An arginine on a loop is the landmark of this site on the bacterial molybdopterin synthase sulfur carrier subunit. Its positive charge lies beside a hydrophobic patch, with glutamates and a lysine nearby. The binder is a nanobody, numbered sequentially along its chain rather than by an antibody scheme. All structures and outcomes described here are computed, and none is measured.

Target sequence: MKIELLLFASLKEKVGKSQVVVETNEHCTVQSLLDALFIQHPATNPFAKSIVVSVNREFADRGQVIQANDEVAIFPPVSGG

Starting nanobody: QVQLVESGGGLVRPGGSLRLSCAASGSIYIPDIMGWYRQAPGKQRELVARIFDDGVPRYADSVKGRFTISRDNAKNAVYLQMNSLKPEDTAVYYCNALLFLGILLDYWGQGTQVTVSS

Predicted complex (target, then binder):
């Protein structure tokens, strides 16, 4: 399954793209998606412990299950402005 | 404080065209994403098109090739050119702007009716 992640702020700047595609298993959680992201897009690694994720415009915990049509976005830590 | 003002909806015959416009007033920040969603009676609101601040667009499959999204960052405005309109495009179209300023700010317009009918 391929998931398009929307990148914001310093994540977008460091990766140099507004979006990336991550390949993952059909039974994907936010955490397993992030694990795959860090492997497939290593430029995201400096943010690994502090990435904030939204699913369908709502911030999500790492155990949340992701559906194929979900809009998934990732953000840097909120304290950096 | 940010207000989205939509215009350009209306009634049109199948095969016709409409151009939707939306401007974000009250903000000095350029939205990260602007876009259009639509909701037909009895259906869930769905993405029609969105466009990033760098101009990269994305379209729903059902409108690809018929609709064109564009934006003017100087005016904080987004436009949707809708060509080859079909009855199934009938819906309320909502302007959306998404900003990340340490928190996620998600703004919606009031909606504009688009009706495609013979």
């Amino acid at each position: 399954m391929k998931i398009e992640l929307l990148l914001f702020a310093s994540l977008k700047e460091k990766v140099g793209k507004s979006q990336v595609v991550v390949e993952t298993n059909e039974h994907c959680t936010v955490q397993s998606l992030l694990d795959a992201l860090f492997i497939q897009h290593p430029a995201t690694n400096p943010f690994a412990k502090s990435i904030v994720v939204s699913v369908n415009r709502e911030f999500a915990d790492r155990g949340q299950v992701i559906q194929a049509n979900d809009e998934v976005a990732i953000f840097p830590p909120v304290s950096g402005g | 404080q940010v207000q989205l003002v939509e215009s350009g909806g209306g009634l049109v015959r199948p095969g016709g065209s409409l151009r939707l416009s939306c401007a974000a007033s009250g903000s000095i920040y350029i939205p990260d994403i602007m876009g259009w969603y639509r909701q037909a009676p009895g259906k869930q609101r769905e993405l029609v098109a969105r466009i990033f601040d760098d101009g990269v667009p994305r379209y729903a499959d059902s409108v690809k090739g018929r609709f064109t999204i564009s934006r003017d960052n100087a005016k904080n405005a987004v436009y949707l050119q809708m060509n080859s309109l079909k009855p199934e495009d009938t819906a309320v179209y909502y302007c959306n702007a998404l900003l990340f300023l340490g928190i996620l700010l998600d703004y919606w317009g009031q909606g504009t009716q688009v009706t495609v009918s013979s």

In the starting model, the target's R57 is held by the binder's Y37, N96 and D106. The binder's D32, I33, L98 and F100 gather around the target's F8, while D32 and D53 pair with its K12. Each mutant is compared with the working design, the best one so far.

For I103V, the predicted outcome is essentially no change in affinity. Neither isoleucine nor valine makes a steady target contact at this CDR3 position, so the missing methyl group seems to matter little. The working design keeps I103.

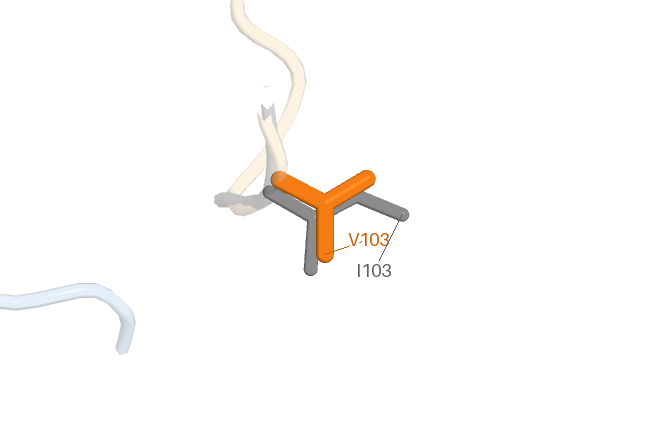
I103V, with no target residue near enough to draw; in the close-ups, old side chains are gray, new ones orange and target residues blue. These views use one predicted model apiece and draw its polar contacts as dashes; the text counts only contacts that most of the models share.

For this binder, R58V is predicted to be about binding-neutral. In CDR2, R58 lies against the target's E4 and forms a salt bridge with it, whereas valine only grazes E4 and Q19. The bridge appears dispensable, perhaps because the binder's R50 also pairs with E4. The mutation is not adopted.

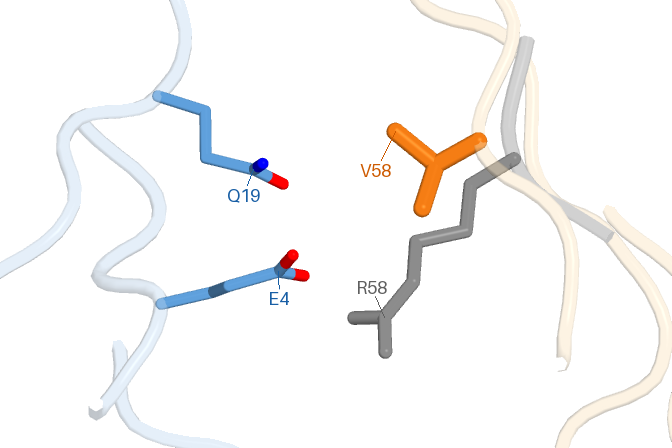
R58V beside the target's E4 and Q19.

If R50M+D54I were introduced, binding would be expected to suffer. These CDR2 mutations remove the groups that form salt bridges with the target's E4 and E71 and a hydrogen bond with its S18. The mutant has no reliable modelled pose, and either loss could be responsible.

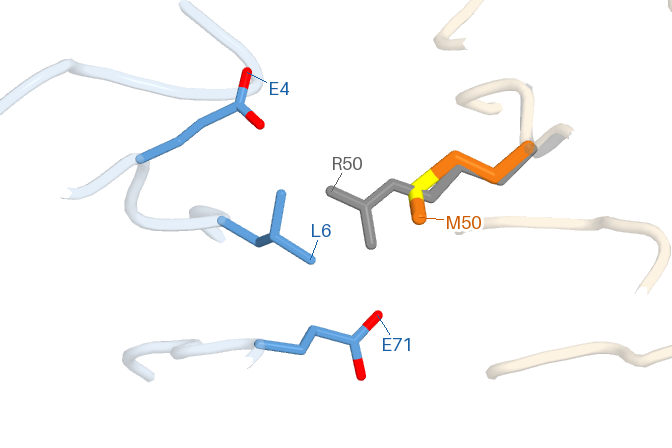
R50M, laid onto the earlier design's pose, with the target's E4, L6 and E71.

F100P has an unfavorable predicted effect on binding. The CDR3 phenylalanine rests on the target's F8, A9, F75 and P76, and with proline the model cannot place the binder confidently. Proline offers much less surface and constrains the backbone, and either could spoil the fit. F100 stays.

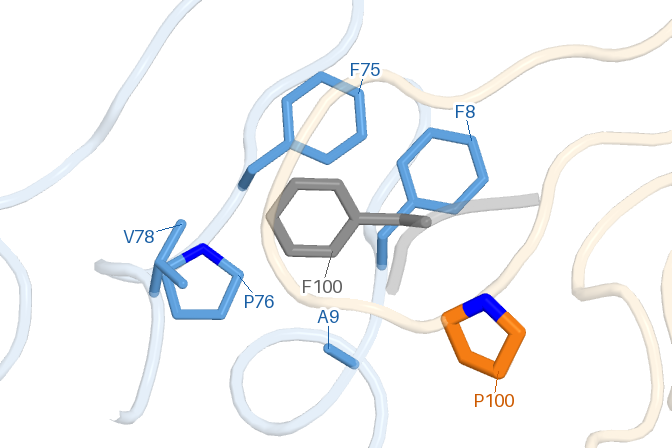
F100P with the target's F8, A9, F75, P76 and V78.

In the calculation, L98E+L104Y appears to compromise binding. Both CDR3 leucines lean on the target's R57, with L98 also meeting F8, and L104 meeting F59 and F75. No dependable pose emerges. A charge beside F8 or a bulkier ring at 104 could be at fault, and both mutations are dropped.

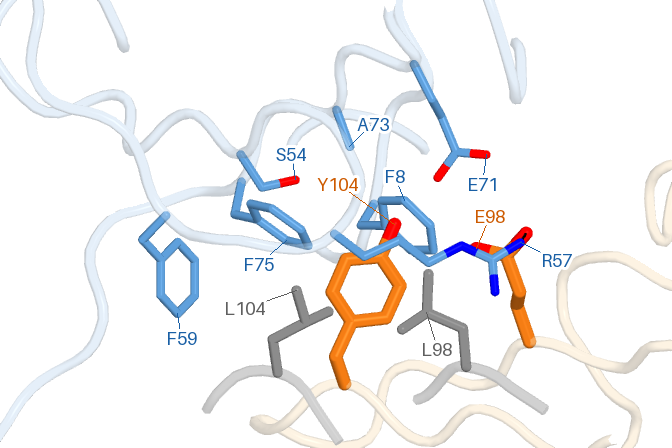
L98E+L104Y near the target's F8, R57, F59 and F75.

Engineered into the working design, G102M+L104V is predicted to loosen binding. In CDR3, G102 only brushes the target's V78, and the mutant's pose is uncertain. Valine may fall short of the rings that L104 reaches, or methionine may cost the loop a flexibility that glycine allows. The starting sequence remains the working design.

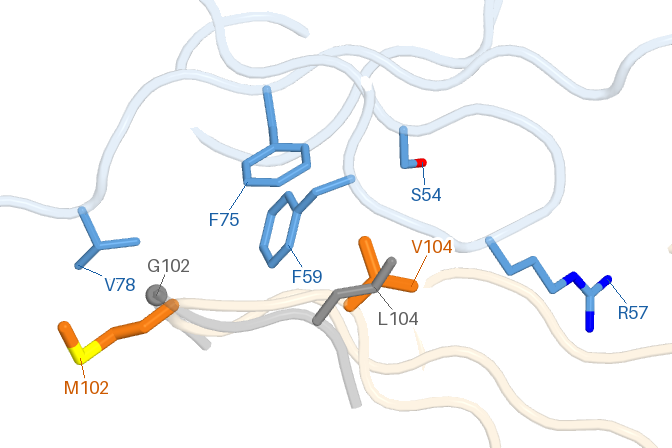
G102M+L104V near the target's R57, F59, F75 and V78.

For P31L+F52L, the predicted outcome is a large gain of affinity. Position 31 in CDR1 has no steady target contact before or after, and L52 in CDR2 covers the target's L6, S18 and Q19 as phenylalanine does. The binder's R50 gains a hydrogen bond to Q19 but leaves L6 and E71, and Y37 loses its bond to the target's R57. These contacts do not explain the gain, and neither mutation can be credited alone. Both enter the working design.

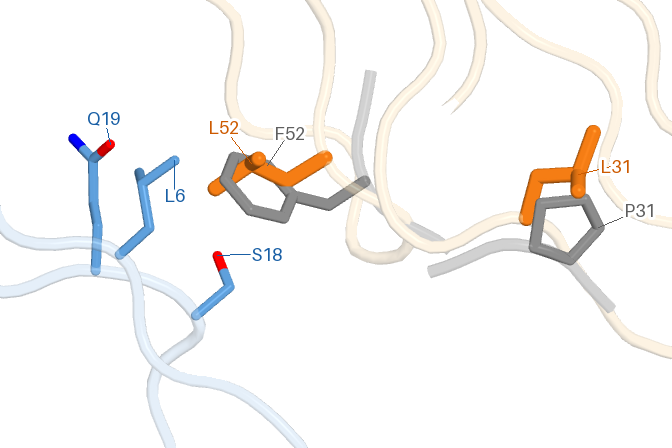
P31L+F52L with the target's L6, S18 and Q19.

For this binder, N96G+I103L is predicted to hinder binding severely. Glycine removes the CDR3 amide that hydrogen-bonds to the target's R57, and no trustworthy pose remains. Since position 103 has no steady contact and tolerates valine, N96G is the likelier cause, though it is not tested alone.

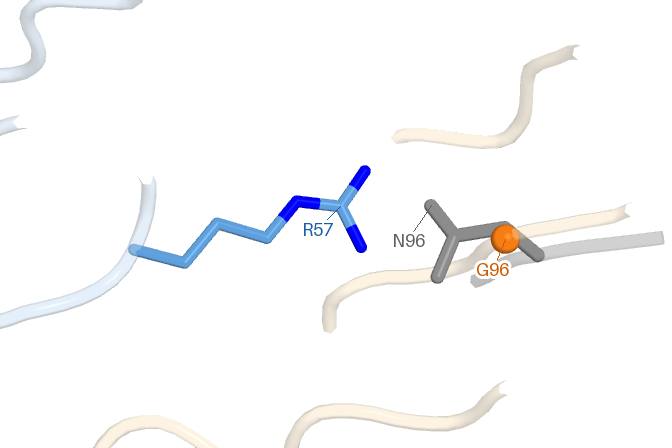
N96G beside the target's R57.

If R50H were made, the model expects binding to weaken. In the working design, R50 forms a salt bridge with the target's E4 and a hydrogen bond with Q19, while histidine makes only glancing contact with L6 and E71. Shorter and mostly uncharged, it probably cannot serve this acidic edge. R50 stays.

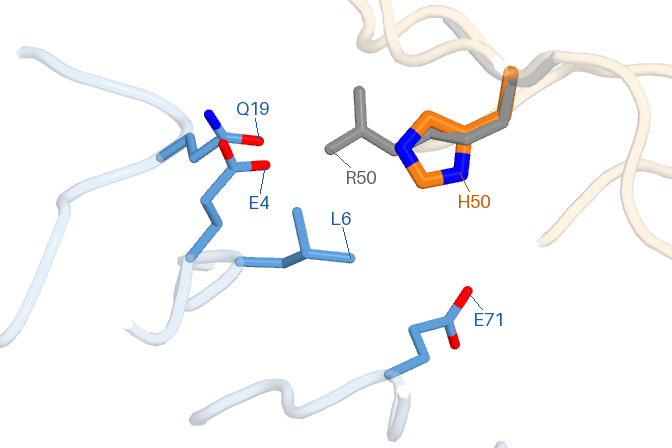
R50H among the target's E4, L6, Q19 and E71.

N96K+L98F has a strongly unfavorable predicted effect on binding. Lysine replaces a hydrogen-bond partner of the target's R57 with a like charge, and phenylalanine adds bulk where L98 fits against F8 and R57. Repulsion and crowding are both plausible, but the pose is too uncertain to distinguish them. Neither mutation is kept.

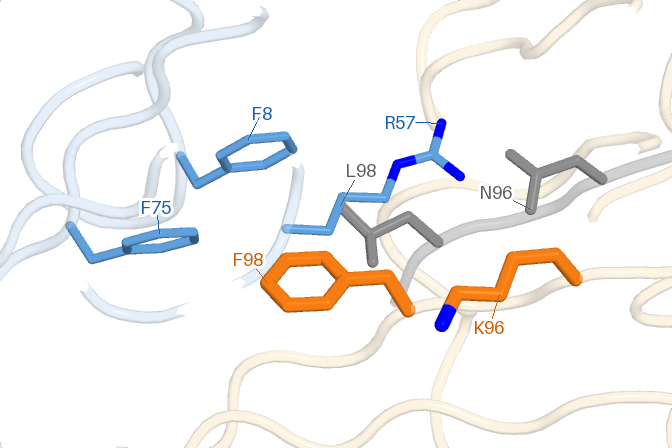
N96K+L98F near the target's F8, R57 and F75.

In the calculation, I33G appears to compromise binding badly. This CDR1 isoleucine presses on the target's F8, and without its side chain the binder finds no convincing pose. Glycine probably leaves a hollow beside the ring and may also slacken the loop. The mutation is discarded.

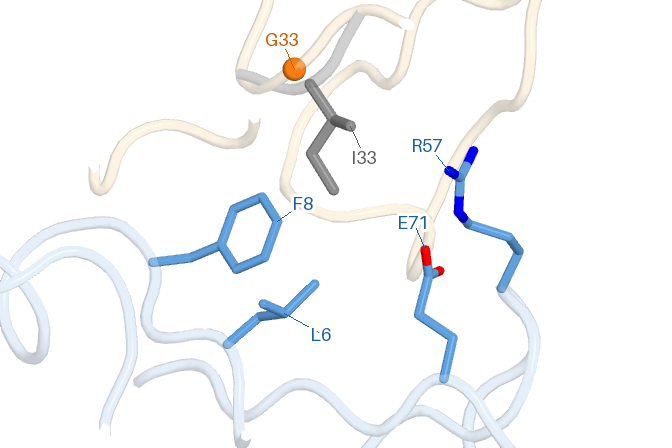
I33G, laid onto the earlier design's pose, with the target's L6, F8, R57 and E71.

Engineered into the working design, I33V+V56I is predicted to tighten binding. V33 still meets the target's F8, and I56 in CDR2 lies on Q19 as valine does. The binder's Y37 regains its hydrogen bond to R57, D53 gains one to S18, and D54 settles against that serine, while L98 leaves F8 and L104 leaves F59. Unlike glycine, valine preserves a branched hydrophobic group at 33, which seems sufficient. The gain belongs to the pair, and both are carried forward.

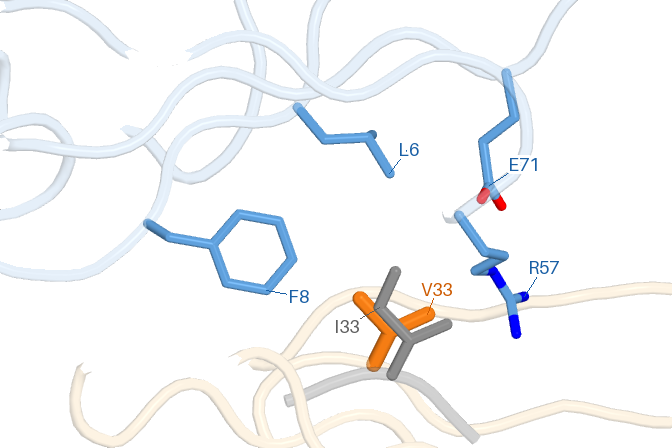
I33V with the target's L6, F8, R57 and E71.

For D32E+R50K, the predicted outcome is a large loss of affinity. D32 in CDR1 touches the target's F8 and pairs with K12, while R50 engages E4 and Q19. Both mutations conserve charge, yet the binder can no longer be placed with confidence. Reach and shape evidently matter at one position or both, since glutamate is longer than aspartate and lysine lacks arginine's broad hydrogen-bonding tip. The working design is unchanged.

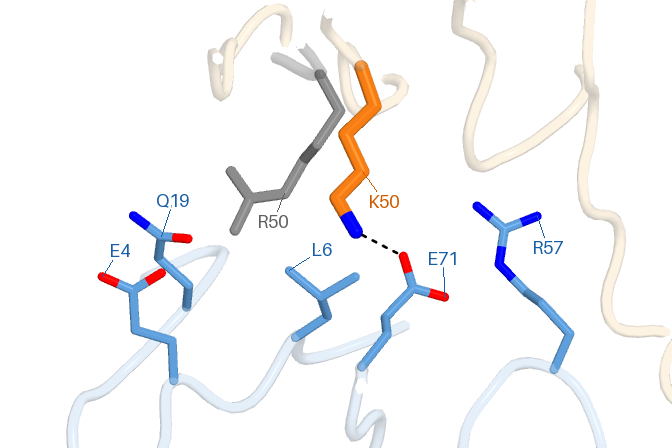
R50K among the target's E4, L6, Q19, R57 and E71.

For this binder, P57T is predicted to help binding. The binder's position 57, in CDR2, has no steady target contact as either residue, but R50 recovers its contact with the target's L6 and its salt bridge with E71. Removing proline may let the loop seat R50 better. T57 joins the working design.

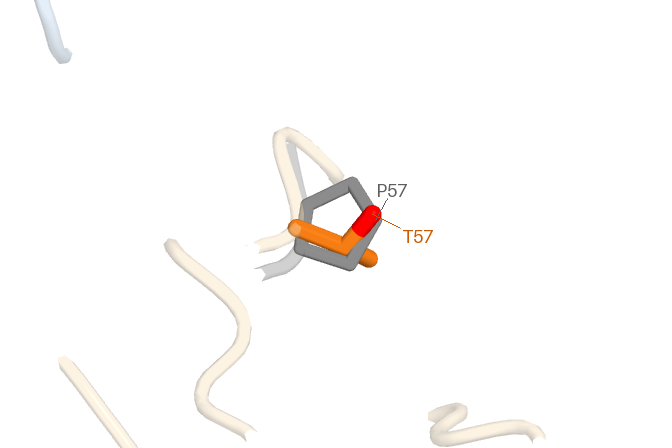
P57T, with no target residue near enough to draw.

If D54A+F100Y were introduced, binding would be expected to fall sharply. D54 hydrogen-bonds to the target's S18, including its backbone, whereas alanine scarcely reaches it. Y100 stays on F8, A9 and F75 and bonds to the backbone of P76 instead of resting against that residue. The binder's L52 loses Q19, although L98 and L104 regain F8 and F59, respectively. The lost serine bonds are a plausible cause, but tyrosine may contribute, and neither mutation is kept.

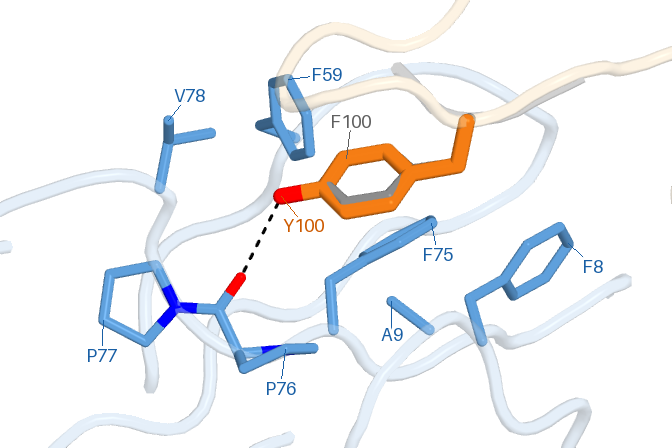
F100Y with the target's F8, A9, F75 and P76 and their neighbors.

N96R has a strongly unfavorable predicted effect on binding. The new arginine forms a salt bridge with the target's E71 but puts positive charge close to its R57, in place of a hydrogen bond. The binder's Y37 and L98 lose their hold on R57, although D106 moves against it. Repulsion and disturbed packing apparently outweigh the new bridge, so N96 stays.

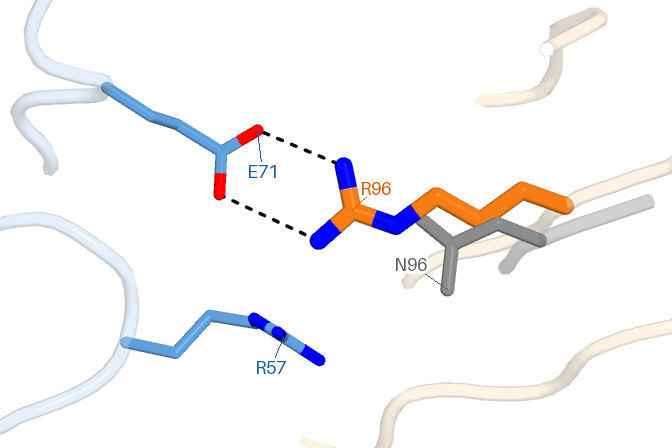
N96R with the target's R57 and E71.

The best design overall carries P31L+I33V+F52L+V56I+P57T. It is predicted to bind far better than the starting nanobody, and its interface is modelled with confidence.

Final nanobody: QVQLVESGGGLVRPGGSLRLSCAASGSIYILDVMGWYRQAPGKQRELVARILDDGITRYADSVKGRFTISRDNAKNAVYLQMNSLKPEDTAVYYCNALLFLGILLDYWGQGTQVTVSS

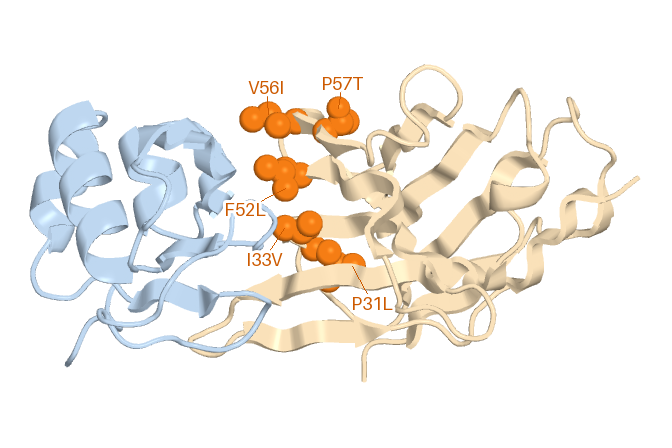
The final complex, with the target pale blue, the binder pale orange and side chains that differ from the start shown as orange spheres.

The predictions favor a binder that surrounds the target's R57 with neutral hydrogen-bonding groups and an acid, here N96, Y37 and D106, with L98 alongside. The patch around the target's F8 and F75 suits hydrophobic side chains: a branched one at 33, phenylalanine at 100 and leucine at 104. Arginine at 50 is favored for the target's E4 and E71, while the bridge from R58 appears optional. The best model also keeps aspartates at 32, 53 and 54 facing the target's K12 and S18, with L52 and I56 over Q19, although these choices are not tested singly.

The predictions argue against positive charge at 96, glycine at 33, proline at 100 and histidine at 50. The favorable mutations keep the charged and polar anchors and instead adjust hydrophobic size or replace prolines that make no steady contact with the target.